How does a binder grip a surface that mixes oily side chains, charged groups and exposed backbone? It has to cover the first, accommodate the second and offer hydrogen bonds to the third. That is the problem posed by this site on a MaoC-like domain-containing protein from Gammaproteobacteria, and our binder is a nanobody of 119 residues.

Target sequence: MTTVFEQAAMGEVIAELMSEPITAQMLQDYAKASGDSNPLHLDRAFAQKAGFDDVIVHGMLGMALLGQLLTSHFASADIHSFSTRFLASIPVGSRVHCVAEIAGRENDDVLLKLVAKVDGAEQIAVSGQARIGKPIK

Starting nanobody: QWQLVESGGGLVQAGGSLRLSCTASGFSPDGSHFGWYRQTAGNEREWVAFIYSNSKSAYADSVKGRFTISRDNAKNTVYLQMNSLKPEDTAVYYCATIATRHYEEAEYWGQGTPVTVSS

Every structure and binding change here is a computational prediction, not an experimental observation. Numbering runs sequentially along each chain, without an antibody scheme. Each trial makes one mutation in the parent, the best nanobody so far, whose three binding loops are CDR1, CDR2 and CDR3.

## Trial 1: Ala58

Q: Should we prioritize methionine in place of Ala58 when choosing binders to make?

A: No, deprioritize it; predicted binding falls sharply. This CDR2 alanine rests against the target's helical Phe46. With methionine, no reliable binding arrangement emerges, suggesting too little room for a long side chain.

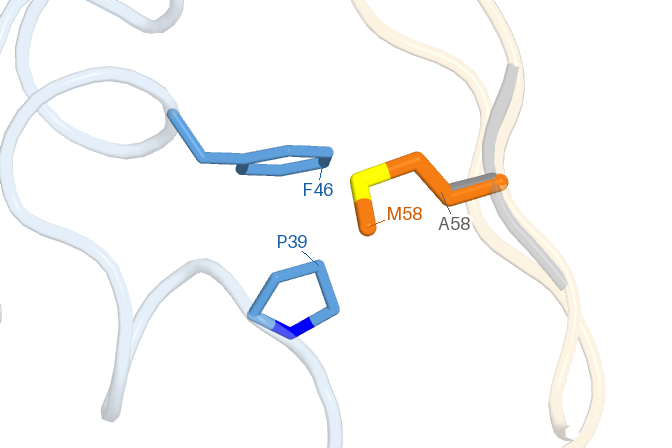
Methionine (orange) in place of Ala58 (gray), overlaid on the parent's pose, with target Pro39 and Phe46 (blue). Only one of the repeated predictions is pictured each time, with dashes for its possible hydrogen bonds; only those that persist from model to model count as bonds in the text.

## Trial 2: Tyr52

Q: Does phenylalanine in place of Tyr52 reduce the binder's hold on the target?

A: Yes, the modelled hold is greatly reduced. Tyr52, in CDR2, lies against target Phe46, Lys49 and Ala50 and hydrogen-bonds to the Phe46 backbone. Phenylalanine lacks only the hydroxyl, yet the binder's placement becomes uncertain, so that bond probably matters.

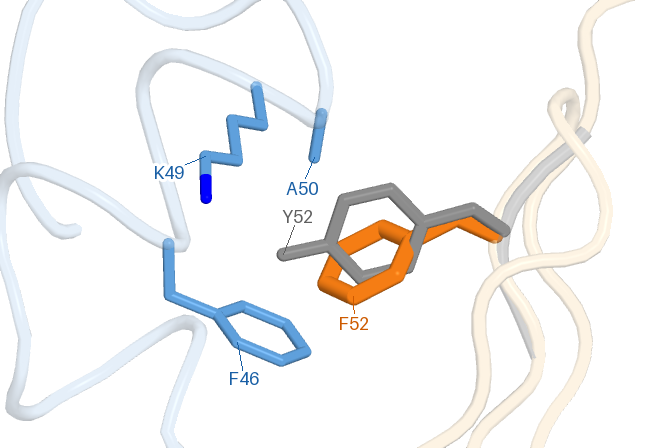
Phenylalanine in place of Tyr52, overlaid beside target Phe46, Lys49 and Ala50.

## Trial 3: Glu107

Q: Does tyrosine in place of Glu107 leave binding intact?

A: No, it severely impairs predicted binding. Glu107, in CDR3, touches the target's strand residue Phe86 and pairs with it backbone to backbone. The variant has no convincing fit; perhaps a bulky ring disturbs that pairing.

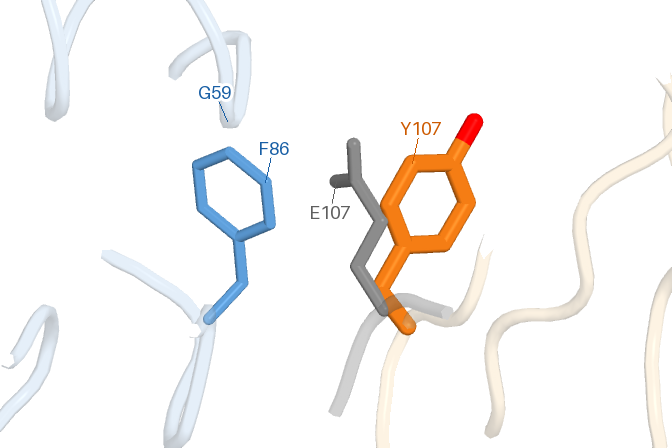
Tyrosine in place of Glu107, overlaid beside target Gly59 and Phe86.

## Trial 4: Thr100

Q: What is the verdict on serine in place of Thr100?

A: Beneficial, by prediction. Both versions of this CDR3 residue sit against the target's loop at Gly51 and Phe52, so those contacts do not explain the gain. Shedding a methyl while keeping the hydroxyl may ease a close fit. Ser100 is carried forward.

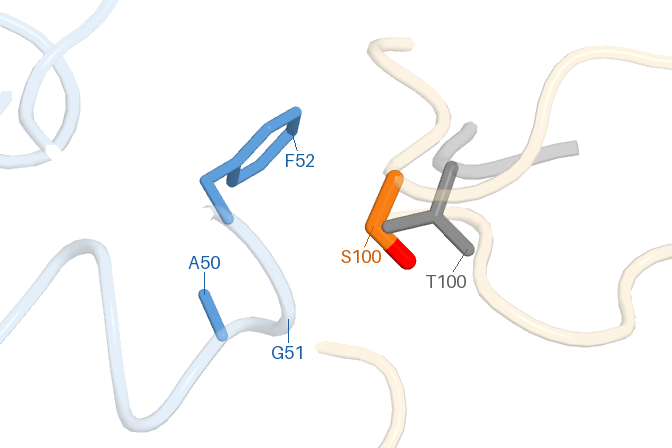
Serine in place of Thr100, with target Ala50, Gly51 and Phe52.

## Trial 5: Ala99

Q: Can you tell me whether arginine in place of Ala99 damages the interface?

A: No, it is expected to benefit binding. In CDR3, alanine only grazes target Phe52, and arginine grazes Phe52 and Ser89. Elsewhere, binder Lys56 comes near target Lys49, a meeting of like charges. Neither change accounts for the improvement. The parent now carries Arg99 and Ser100.

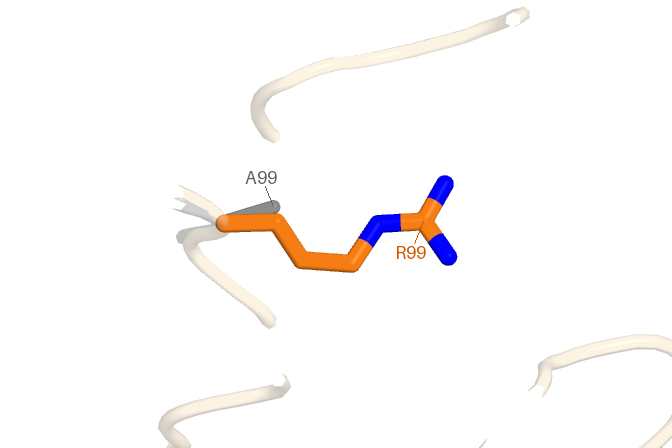
Arginine in place of Ala99, with no target residue near enough to draw.

## Trial 6: Ile98

Q: In what direction, if any, would histidine in place of Ile98 move binding?

A: Steeply downward, in the model. This CDR3 isoleucine nestles against target Leu40 and Phe52. Histidine leaves the complex poorly defined, plausibly because a polar ring suits that oily patch badly.

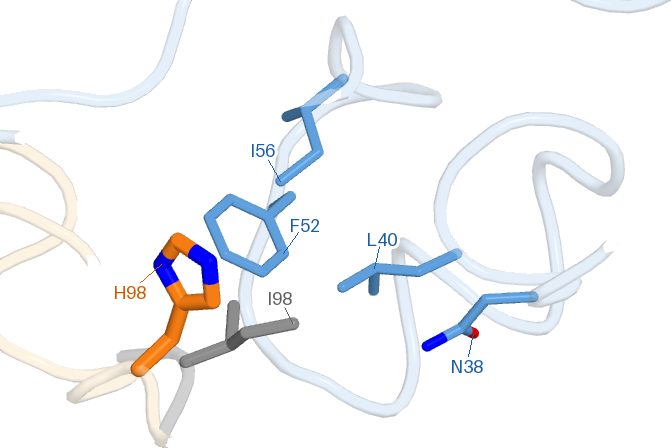
Histidine in place of Ile98, overlaid beside target Asn38, Leu40, Phe52 and Ile56.

## Trial 7: Ser100

Q: Should aspartate in place of Ser100 be a priority?

A: No; computed binding drops a long way. In the current parent, serine touches target Gly51 and Phe52 and hydrogen-bonds to the Ala50 backbone. The variant finds no dependable placement. A carboxylate cannot donate a hydrogen bond as a hydroxyl does, and its charge may be costly to bury.

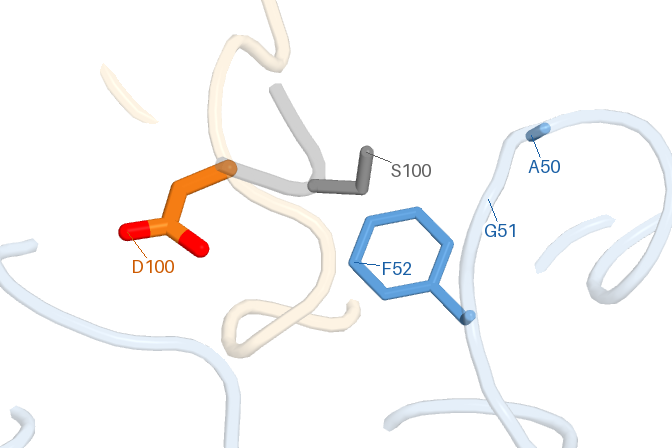
Aspartate in place of Ser100, overlaid beside target Ala50, Gly51 and Phe52.

## Trial 8: Ser100

Q: If I may ask, does histidine in place of Ser100 loosen the hold?

A: Yes, the predicted hold is far weaker. Serine's fit against target Ala50, Gly51 and Phe52 gives way to an uncertain complex. With threonine, aspartate and histidine all ranking below serine, space here seems tight.

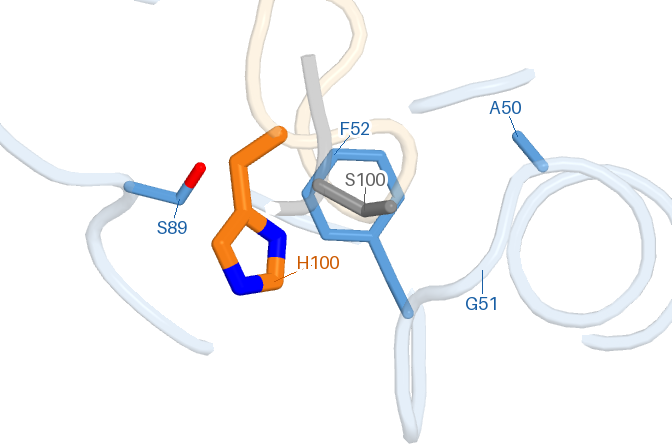
Histidine in place of Ser100, overlaid beside target Ala50, Gly51, Phe52 and Ser89.

## Trial 9: Phe50

Q: Is binding left intact by isoleucine in place of Phe50?

A: No, modelled binding is badly impaired. This CDR2 ring covers target Leu40 and Phe46. Isoleucine is also hydrophobic but yields no trustworthy arrangement, so the ring's reach and flat face probably count.

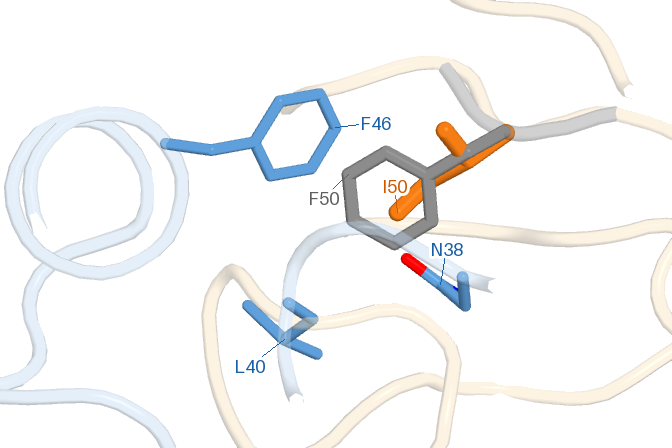
Isoleucine in place of Phe50, overlaid beside target Asn38, Leu40 and Phe46.

## Trial 10: His33

Q: Your verdict on leucine in place of His33?

A: Strongly detrimental, as computed. His33, in CDR1, touches target Ala50 and hydrogen-bonds to its backbone. Leucine's side chain cannot make that bond, which may be why the binder has no settled position.

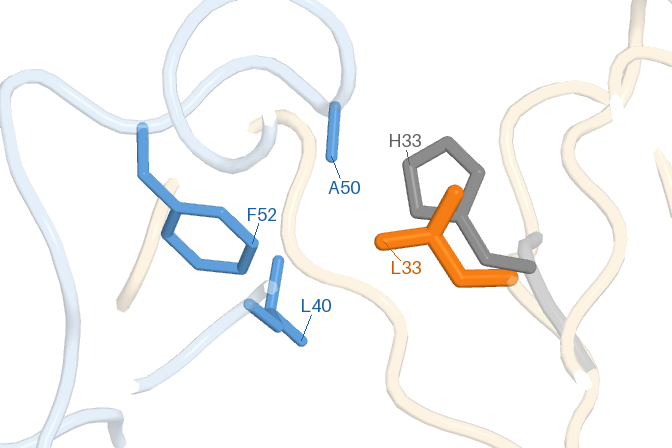
Leucine in place of His33, overlaid beside target Leu40, Ala50 and Phe52.

## Trial 11: Glu105

Q: Would you say that aspartate in place of Glu105 damages the interface?

A: Yes, binding is expected to suffer heavily. Glu105, in CDR3, lies against target Arg85 and forms a salt bridge with it. Aspartate loses both interactions and merely brushes target Phe86; its charge is the same, but it is apparently one carbon too short. Binder Lys56 also parts from target Lys49, without rescuing the design.

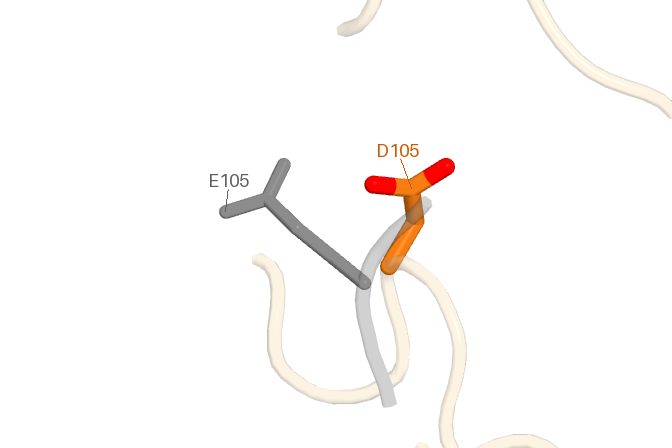
Aspartate in place of Glu105, with the parent overlaid on the variant's pose and no target residue near enough to draw.

## Trial 12: Arg99

Q: Which way, if at all, does tyrosine in place of Arg99 move binding?

A: Far downward, by prediction. Arginine only skims target Phe52 and Ser89, yet tyrosine leaves no credible complex. Such light contacts cannot explain the loss, though an effect on the shape of CDR3 is possible.

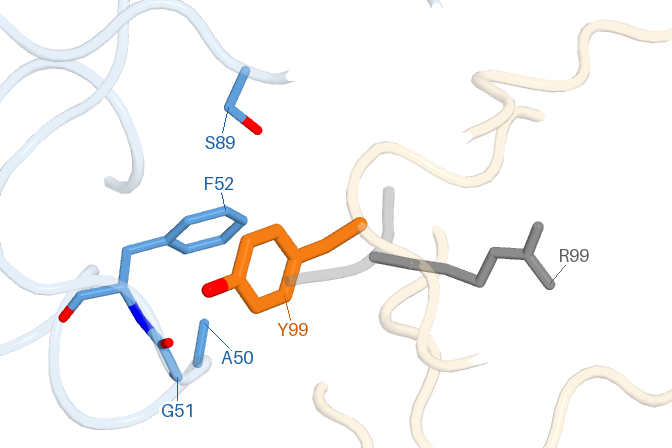
Tyrosine in place of Arg99, overlaid beside target Ala50, Gly51, Phe52 and Ser89.

## Trial 13: His102

Q: Would you prioritize making the binder with tryptophan in place of His102?

A: No, set it aside; predicted binding falls steeply. This CDR3 histidine hydrogen-bonds to the backbone of target Leu87 and leans on Ala88. The variant cannot be placed reliably. Tryptophan can also donate a hydrogen bond, but its larger ring may not fit the same geometry.

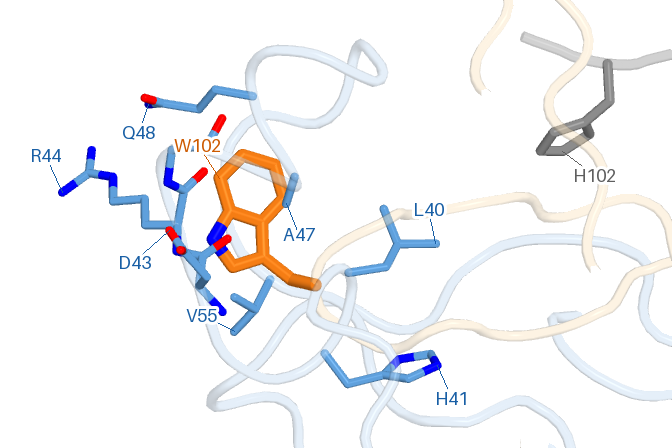
Tryptophan in place of His102, overlaid with target residues including Leu40, His41, Arg44 and Gln48.

## Trial 14: Phe50

Q: Does tyrosine in place of Phe50 weaken the binder's grip?

A: Yes, the computed grip is much weaker. Phenylalanine meets target Leu40 and Phe46, whereas tyrosine leaves the docking in doubt. The added hydroxyl may be crowded, or buried without a partner.

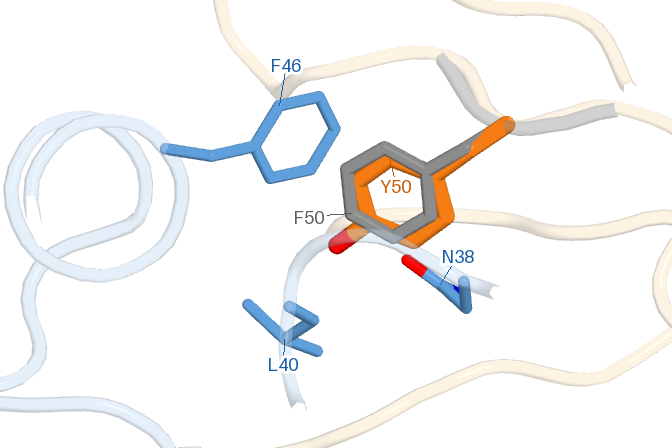
Tyrosine in place of Phe50, overlaid beside target Asn38, Leu40 and Phe46.

## Trial 15: His33

Q: Does isoleucine in place of His33 preserve binding?

A: No, it greatly impairs modelled binding. Like leucine, isoleucine gives no well-defined complex and cannot replace histidine's hydrogen bond to the target's Ala50 backbone. Together they suggest that hydrophobic bulk is not enough here.

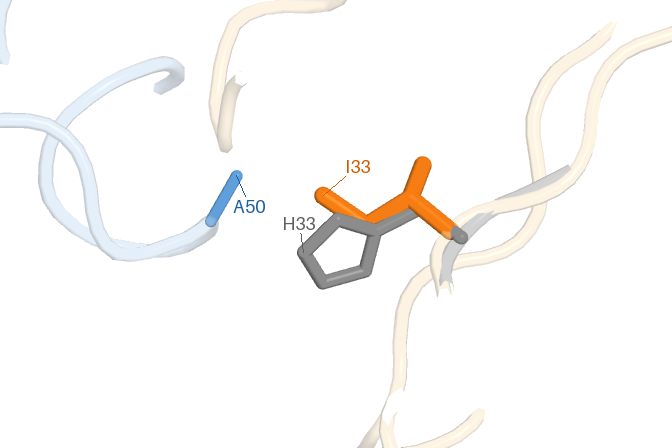
Isoleucine in place of His33, overlaid beside target Ala50.

## Trial 16: Ala106

Q: And the verdict on glycine in place of Ala106?

A: Highly detrimental, in the prediction. This CDR3 alanine pairs its backbone with those of target Phe86 and Leu87 and touches Ala88. Glycine removes the methyl and adds flexibility, either of which could explain why no clear binding mode remains.

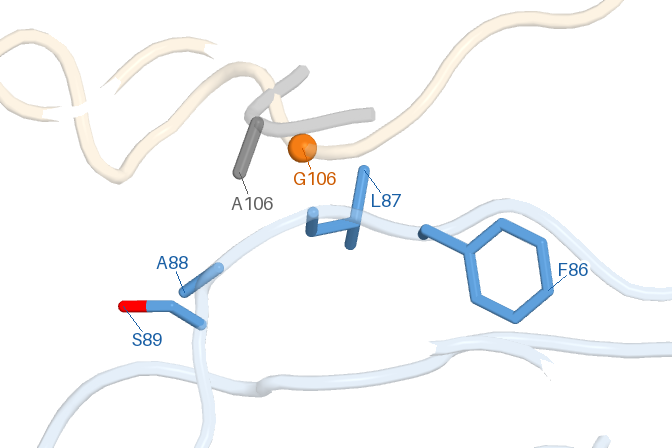
Glycine in place of Ala106, with target Phe86, Leu87, Ala88 and Ser89.

## Trial 17: Ala106

Q: Can you tell whether leucine in place of Ala106 harms the interface?

A: Yes, predicted binding suffers greatly. Leucine touches more of the target, reaching Phe52, Leu87, Ala88 and Ser89, and keeps the backbone bond to Phe86. But the bond to Leu87 disappears, binder Tyr37 loses contact with target Asp36, and binder Trp109 with target Met60. The extra bulk seems to lever the binder out of position.

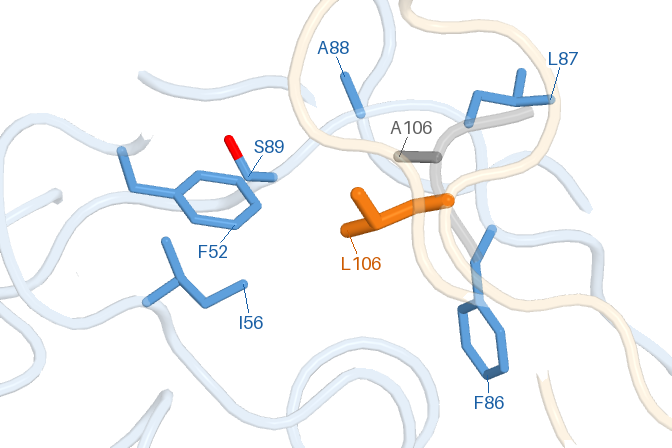
Leucine in place of Ala106, with target Phe52, Ile56 and Phe86 through Ser89.

## Trial 18: Tyr52

Q: In what direction, if any, does serine in place of Tyr52 shift binding?

A: Sharply downward, as modelled. The variant has no secure placement. Serine keeps a hydroxyl but is probably too short to reach the target's Phe46 backbone or cover Lys49 and Ala50. Taken with the phenylalanine result, this suggests that both ring and hydroxyl are needed.

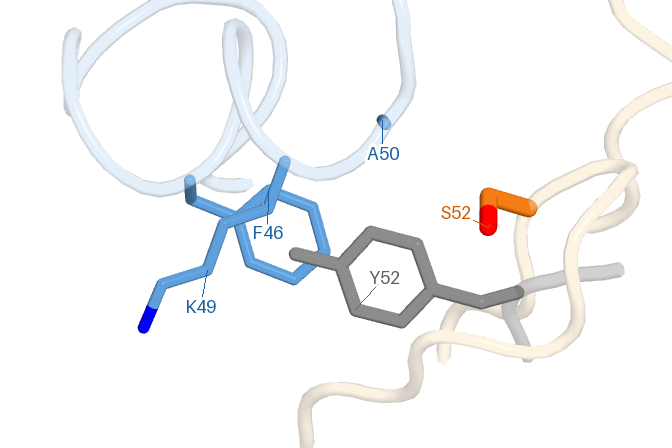
Serine in place of Tyr52, with target Phe46, Lys49 and Ala50.

## What the target asks of a binder

The best design has arginine in place of Ala99 and serine in place of Thr100, and its predicted binding ranks far above that of the start.

Final nanobody: QWQLVESGGGLVQAGGSLRLSCTASGFSPDGSHFGWYRQTAGNEREWVAFIYSNSKSAYADSVKGRFTISRDNAKNTVYLQMNSLKPEDTAVYYCATIRSRHYEEAEYWGQGTPVTVSS

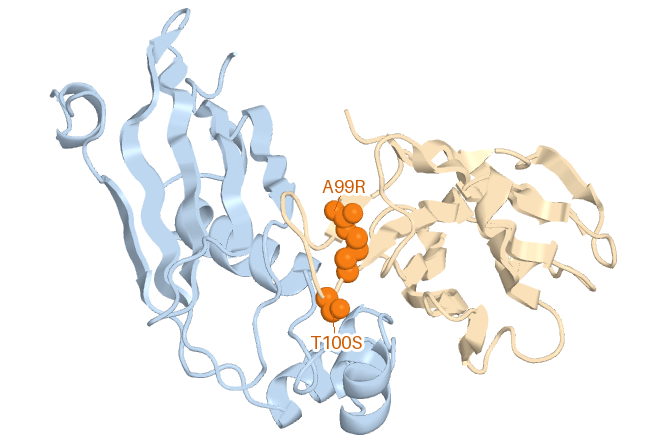
The final complex, with the target pale blue, the binder pale orange and its Arg99 and Ser100 side chains as orange spheres.

Around target Leu40, Phe46 and Phe52, the predictions favor closely fitted hydrophobic side chains on the binder: aromatic Phe50, branched Ile98 and small Ala58. For the target's exposed backbone, they favor hydrogen-bonding partners at binder His33, Tyr52, His102 and a compact Ser100. Arg99 is preferred too, for reasons the contacts leave open.

Along the target's strand, the favored binder keeps Ala106 and Glu107 for backbone pairing, with Glu105 long enough to reach target Arg85. Its framework residues Tyr37, Trp47 and Trp109 also sit in the modelled interface, though no trial tests them.

The predictions argue against adding bulk at snug positions, putting polar groups on the oily patch, removing hydrogen-bonding groups, shortening the salt bridge and placing glycine in the paired backbone. At this site, even a difference of one hydroxyl or one carbon can carry a large predicted cost.